# Reading the interface between a minibinder and a bacterial 3'-5' exonuclease

The starting design is a 68-residue minibinder that lays two helices against a bacterial 3'-5' exonuclease.

Target sequence: MVIKKTIKKEDIKEMPKVLFPGRIHLVQTPWEAEKAVTYLKKYSLLGIDSETRPSFTKGQSHKVALLQVSSEEDCFLFRLNLTGLTLPIISLLESPSVTKVGLSLRDDFMMLHKRAPFEQHSCIELQEYVRMFGIQDKSLQKIYGILFGEKISKSQRLSNWEAEHLTEPQKQYAATDAWACLNIYNRLQELKVTGDYELEPDEPLTNQESLITNP

Starting binder: EPDEDELEWIIELKQEEIVEIEAKLQALGDPGSAEGRQLQAELRQELAELAQIKALLERVRARSAARQ

The two are predicted to dock like this:
Amino acid sequence: MVIKKTIKKEDIKEMPKVLFPGRIHLVQTPWEAEKAVTYLKKYSLLGIDSETRPSFTKGQSHKVALLQVSSEEDCFLFRLNLTGLTLPIISLLESPSVTKVGLSLRDDFMMLHKRAPFEQHSCIELQEYVRMFGIQDKSLQKIYGILFGEKISKSQRLSNWEAEHLTEPQKQYAATDAWACLNIYNRLQELKVTGDYELEPDEPLTNQESLITNP
Amino acid sequence: EPDEDELEWIIELKQEEIVEIEAKLQALGDPGSAEGRQLQAELRQELAELAQIKALLERVRARSAARQ
Repeated sequence: MVIKKTIKKEDIKEMPKVLFPGRIHLVQTPWEAEKAVTYLKKYSLLGIDSETRPSFTKGQSHKVALLQVSSEEDCFLFRLNLTGLTLPIISLLESPSVTKVGLSLRDDFMMLHKRAPFEQHSCIELQEYVRMFGIQDKSLQKIYGILFGEKISKSQRLSNWEAEHLTEPQKQYAATDAWACLNIYNRLQELKVTGDYELEPDEPLTNQESLITNP
Repeated sequence: EPDEDELEWIIELKQEEIVEIEAKLQALGDPGSAEGRQLQAELRQELAELAQIKALLERVRARSAARQ
């Protein structure tokens, strides 16, 4: 495939919608969090994302409410506003044997560190990794559109992640974001191994350079 | 923090989802059912969030204008 450098919002609007096709597990107690982490630690590579209730009032701030951790088949939604950032969850984030892939991870970890101290390990930042393939866009929607020709919705990004009950759109959106990070990484790793891609060329400089005087 | 272009995109997408929820409600036939009550609750939440996001966009535009 030819990997484009950038894509426009208008091009994404025409794409078919993508949703995480696997199982979504809502984690709302410390015991559920411990079980989820035990299961997830069996993986060497997971996608992650987080959500915070947006502030619409000056001076209001919120702690991170949701941590999503996804394999290709199962996504766990840790409701941190209900469980806190517990030791099992921290142990997953600190694990050197479990690679976590995400987008703009500095922002996610800044928010998570406001809940508890820890030192994350084995993280891959997609905004940096995609540049090796010529991709200049930084948003999840644009990166995913370039690689898959499918659109990820942003519609729930500013929803209330501290709601007593998360809606089905909220759960599906959150799972899709974390899984999409994993899917992007796996696609790029596959392309790197097979070599079945080309970078979008720069616009050629035509005869301007060849008009050198006194041939 | 989302900029003006991102907020406009989110508003557009949320408006599309609201239309989809409204269509599901209209096709359902029994809005008093468990599914109908759930869709109505989701619609109310989406409309309230849309209003909040539109207000946020207005504040972002006002801040940009004040810098100029």

The binder's first helix meets the target's loop from Ser153 to Leu158 and reaches across to target Lys9, Lys13 and Lys17. Its second helix runs from target Thr167 and Pro169, past Gln156 and Ser159, to target Phe56. All structures and binding effects here are computed, and none is measured. Each round starts from the best design so far.

## Polar contacts of the second helix

What happens if we swap binder glutamate 46 to aspartate?

Result: The swap is predicted to be harmless but brings no gain, so Glu46 stays. Either acid hydrogen-bonds to target Gln156, which suggests some latitude in length.

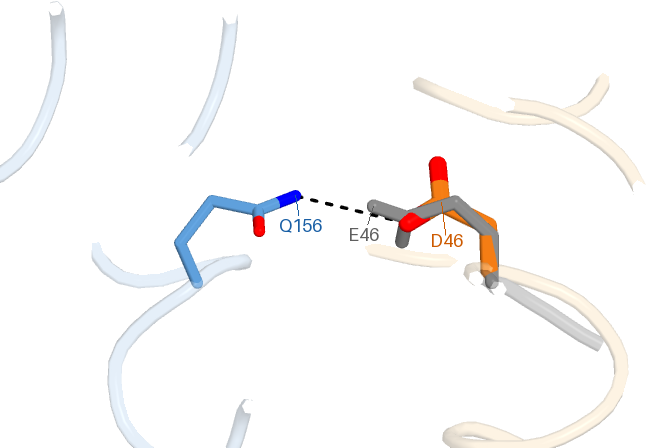
Glutamate 46 to aspartate beside target Gln156, with the old side chain gray, the new one orange and the target's residues blue. The close-ups each come from a single predicted structure, whose polar contacts are dashed; a bond that most other predictions lack is treated as absent in the text.

What about arginine 59 to alanine, farther along the helix?

Result: Predicted binding is about the same, and Arg59 stays. Alanine gives up a hydrogen bond to the backbone of target Phe56, so that bond seems to contribute little.

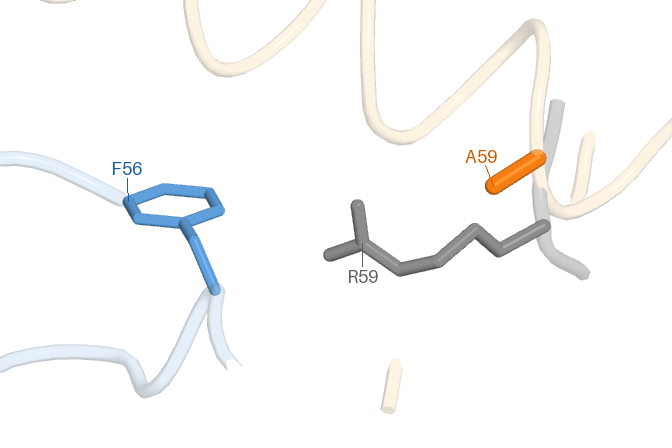
Arginine 59 to alanine beside target Phe56.

## The middle of the first helix

How does the binder respond to swapping leucine 13 to arginine?

Result: The swap is predicted to diminish binding and is dropped. Leucine rests against target Ser153, Lys154 and Ser155. Of these, arginine keeps only Ser155, and it brings its positive charge near target Lys13. Both repulsion and lost packing probably count against it.

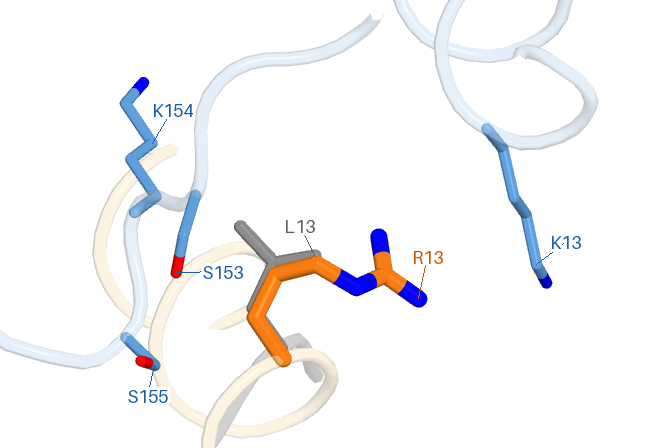
Leucine 13 to arginine among target Lys13, Ser153, Lys154 and Ser155.

## Around target Thr167

Suppose we pair glutamate 42 to arginine with isoleucine 53 to alanine in the second helix?

Result: The pair is disfavored by the calculation and set aside. Glu42 lies against target Thr167 and Pro169, whereas arginine only grazes Pro169. Alanine scarcely reaches target Leu158, where isoleucine sat snugly. Contacts also shift along the first helix, and neither swap can be blamed alone.

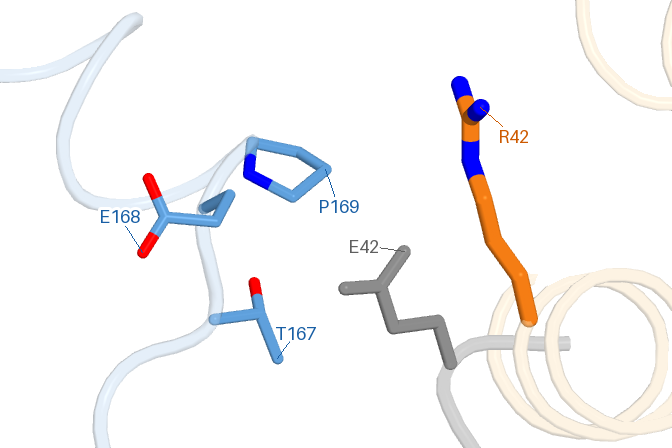
Glutamate 42 to arginine near target Thr167, Glu168 and Pro169.

What does glutamine 45 to phenylalanine do, one turn along from binder Glu42?

Result: It is predicted to boost binding, and Phe45 is carried forward. Glutamine only brushes target Thr167 and Gln170, while the ring settles against them, plausibly covering their carbon-rich portions. Meanwhile binder Glu49 gains a hydrogen bond to target Ser159, and binder Arg59 loses its bond to the target backbone.

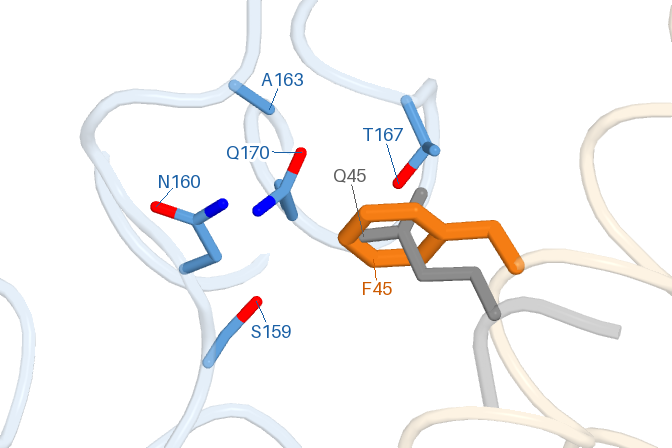
Glutamine 45 to phenylalanine among target Ser159, Asn160, Ala163, Thr167 and Gln170.

On the same helix, how do glutamine 38 to methionine and glutamate 46 to asparagine fare together?

Result: They are predicted to be very harmful, and neither is kept. Met38 loses a faint contact with target Glu168, and Asn46 hardly reaches target Gln156, giving up the hydrogen bond. Among other shifts, binder Phe45 leaves target Gln170. The lost bond is a reasonable suspect, but this round cannot separate the swaps.

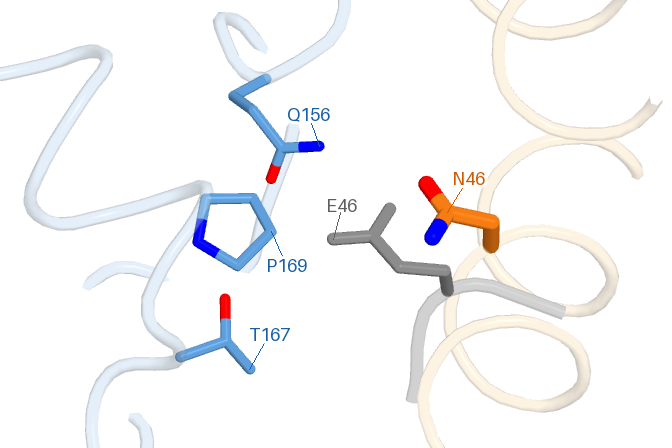
Glutamate 46 to asparagine near target Gln156, Thr167 and Pro169.

What if we shorten binder glutamate 42 to aspartate?

Result: The swap is favored by the calculation, and Asp42 joins the best design so far. In this background, either acid rests on target Thr167 and hydrogen-bonds to the backbone of target Glu168, but aspartate no longer lies against Glu168 itself. The contacts do not clearly explain the gain, though less crowding between acids might.

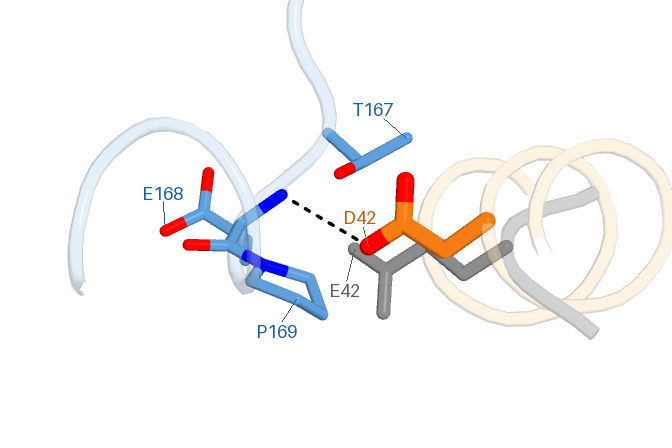
Glutamate 42 to aspartate near target Thr167, Glu168 and Pro169.

## The first helix and the target loop

What follows from swapping binder glutamate 6 to valine?

Result: Binding is predicted to diminish sharply, so Glu6 stays. Its salt bridges with target Lys154 and Arg157 give way to a glancing touch on Arg157, and binder Asp42 loses its hydrogen bond. This positive patch appears to need an acidic partner.

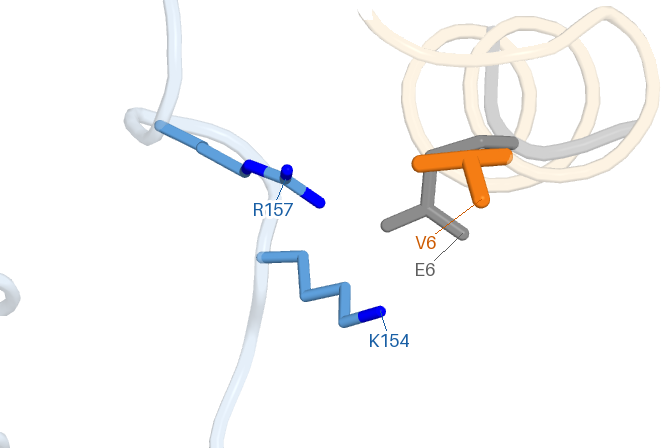
Glutamate 6 to valine beside target Lys154 and Arg157.

And isoleucine 10 to leucine, which moves a branch in the side chain?

Result: The calculation strongly disfavors it, and Ile10 remains. Leucine keeps target Ser155 and Leu158 but loses Arg157. Binder Glu6 also loses its salt bridge to target Lys154, and binder Pro2 leaves target Leu158. Isoleucine's shape probably helps position its neighbors.

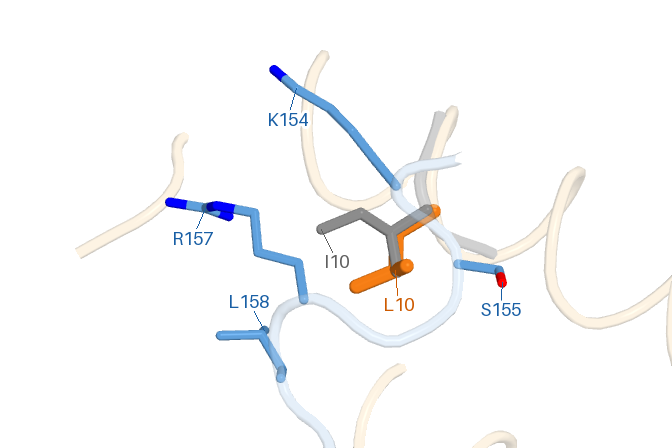
Isoleucine 10 to leucine among target Lys154, Ser155, Arg157 and Leu158.

What do we get from glutamate 1 to glycine, at the binder's tip, together with glutamate 17 to valine?

Result: The pair is predicted to be helpful, and both swaps are carried forward. Position 1 has no lasting target contact either way. Position 17 trades hydrogen bonds to target Ser155 and Gln156 for nonpolar contact with target Pro169. Valine against a proline ring is a plausible source of the gain, but neither swap is tested alone.

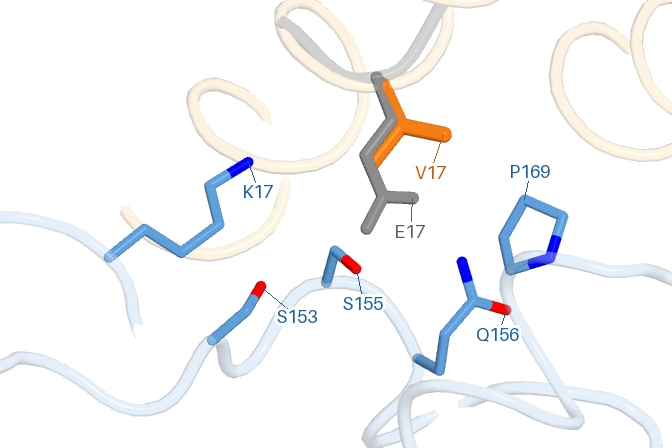
Glutamate 17 to valine among target Lys17, Ser153, Ser155, Gln156 and Pro169.

## Facing target Gln156 and Phe56

How does the second helix take glutamate 46 to proline?

Result: The swap is predicted to be very harmful and is discarded. The binder can no longer be placed reliably on the target, so there are no new contacts to read. Proline cannot reproduce the hydrogen bond to target Gln156 and, lacking a backbone amide hydrogen, probably disrupts the helix.

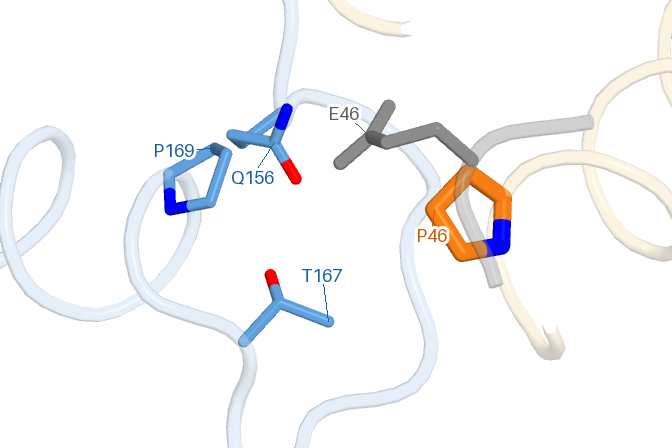
Glutamate 46 to proline near target Gln156, Thr167 and Pro169.

What about binder leucine 56 to phenylalanine, opposite the target's own Phe56?

Result: The calculation is essentially indifferent, and Leu56 stays. Either side chain leans on the target's ring, so aromatic character apparently adds little here.

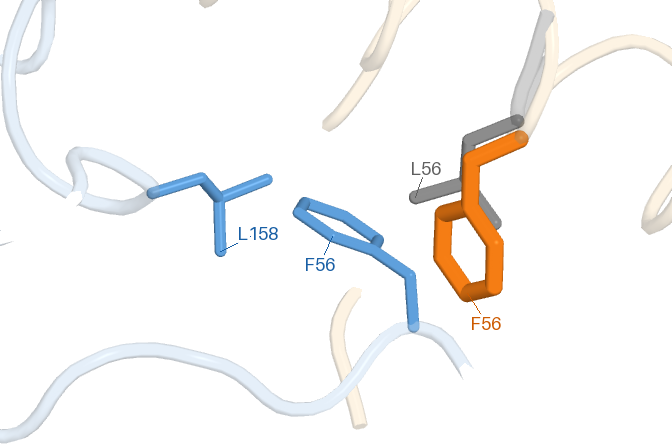
Binder leucine 56 to phenylalanine beside target Phe56 and Leu158.

What does binder glutamate 46 to asparagine do on its own?

Result: It is predicted to diminish binding and is not kept. This time the hydrogen bond to target Gln156 survives, so the contacts do not explain the loss. Because the similarly sized aspartate is tolerated in an earlier background, the negative charge may be what matters.

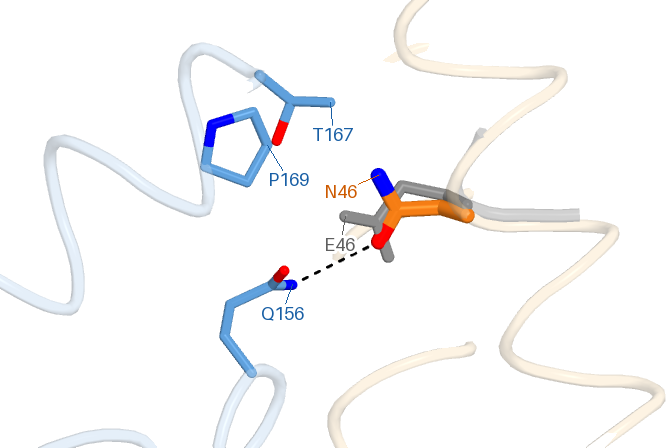
Glutamate 46 to asparagine with target Gln156, Thr167 and Pro169.

Suppose we combine glutamine 52 to glutamate with leucine 56 to phenylalanine in the second helix?

Result: The pair is predicted to be harmless without helping, and neither swap is adopted. Gln52 has no persistent target contact by now, whereas Glu52 reaches target Phe56, which binder position 56 still touches. An added contact need not improve predicted binding.

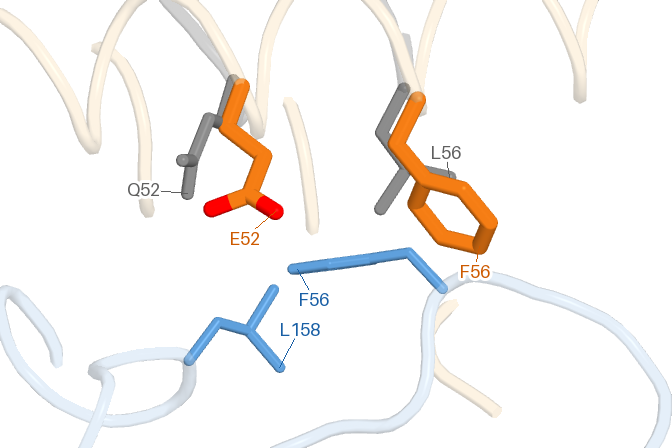
Binder glutamine 52 to glutamate and leucine 56 to phenylalanine beside target Phe56 and Leu158.

## Along the target's backbone

What happens with lysine 14 to threonine in the first helix and aspartate 42 to histidine in the second?

Result: The pair is strongly disfavored by the calculation and dropped. Lys14 and Asp42 hydrogen-bond to the backbone of target Ser155 and Glu168, respectively. The variant has no dependable placement on the target. It may have lost an anchor on each helix, but each swap's share is unknown.

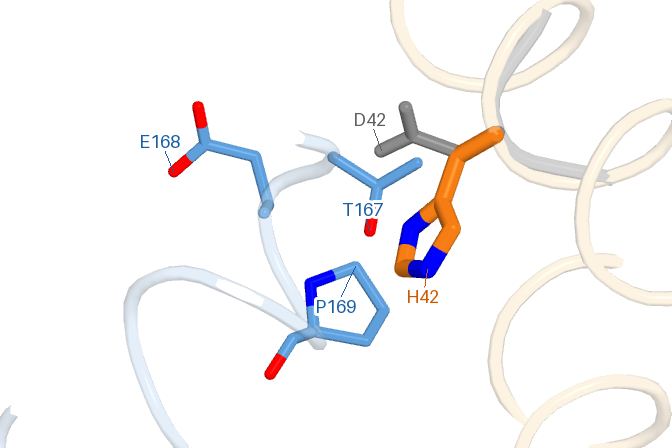
Aspartate 42 to histidine near target Thr167, Glu168 and Pro169, with the variant laid onto the earlier design's pose.

How about binder aspartate 42 to alanine, by itself?

Result: The swap is predicted to be harmful, so Asp42 stays. Alanine still sits against target Thr167 but cannot hydrogen-bond to the backbone of target Glu168, which suggests that this bond is useful.

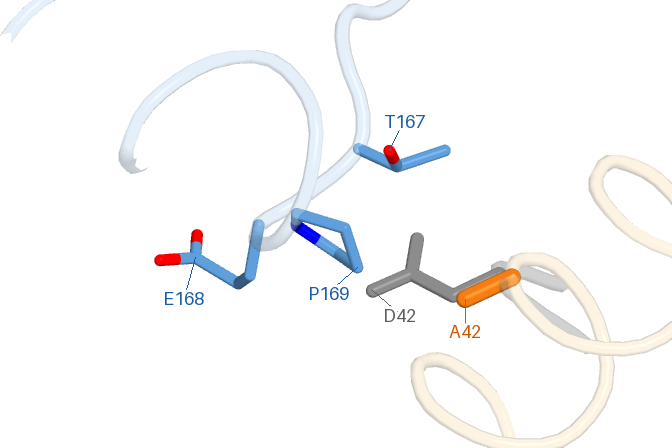
Aspartate 42 to alanine near target Thr167, Glu168 and Pro169.

What should we expect from glutamate 49 to glutamine with isoleucine 53 to leucine, both in the second helix?

Result: Together they are predicted to diminish binding greatly, and neither is kept. Gln49 retains the hydrogen bond to the backbone of target Asn160 but loses both the bond and the packing with target Ser159. Leu53 still meets target Leu158. Lost charge, the lost Ser159 contact or altered branching could each contribute.

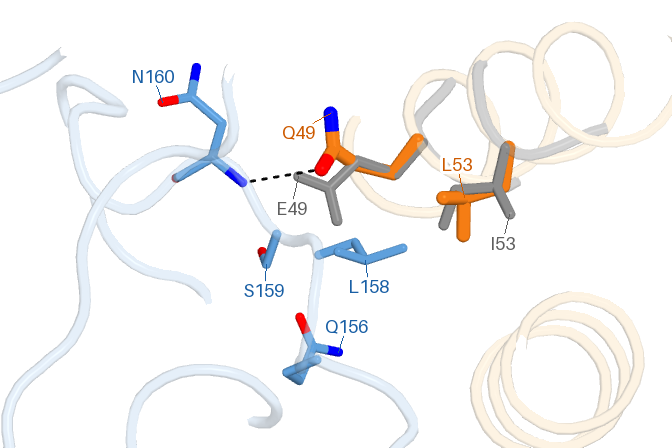
Glutamate 49 to glutamine and isoleucine 53 to leucine among target Gln156, Leu158, Ser159 and Asn160.

## The whole interface

The overall best design carries glutamate 1 to glycine, glutamate 17 to valine, glutamate 42 to aspartate and glutamine 45 to phenylalanine. The calculation strongly favors it over the start, and its interface is predicted with confidence.

Final binder: GPDEDELEWIIELKQEVIVEIEAKLQALGDPGSAEGRQLQADLRFELAELAQIKALLERVRARSAARQ

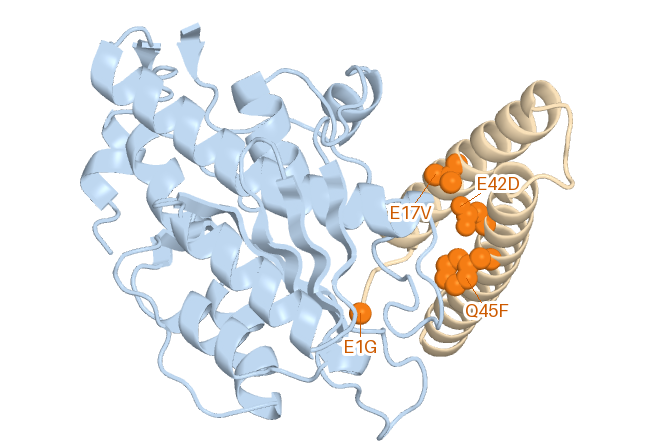
The final complex, with the target pale blue, the binder pale orange and the side chains that differ from the start as orange spheres.

So what does this target want from a binder? On the first helix, the predictions favor an acid at position 6, facing target Lys154 and Arg157, with isoleucine at 10 and leucine at 13 against the same loop. Valine at 17, touching target Pro169, is favored in company with Gly1. Binder Trp9, Glu12 and Glu20 meet target lysines but are untested, and binder Lys14 is changed only in a pair.

On the second helix, the predictions favor aspartate at 42 for the backbone of target Glu168, phenylalanine at 45 over target Ala163, Thr167 and Gln170, and an acid at 46 for target Gln156. They also support keeping binder Glu49 and Ile53, though only through paired swaps. Binder positions 52, 56 and 59 tolerate the swaps tried.

The predictions argue against arginine near target Lys13, proline in the middle of the second helix, and neutral replacements for the acids at binder positions 6, 42 and 46. They also caution against assuming that similar side chains are interchangeable, since moving a single branch at position 10 carries a large predicted cost.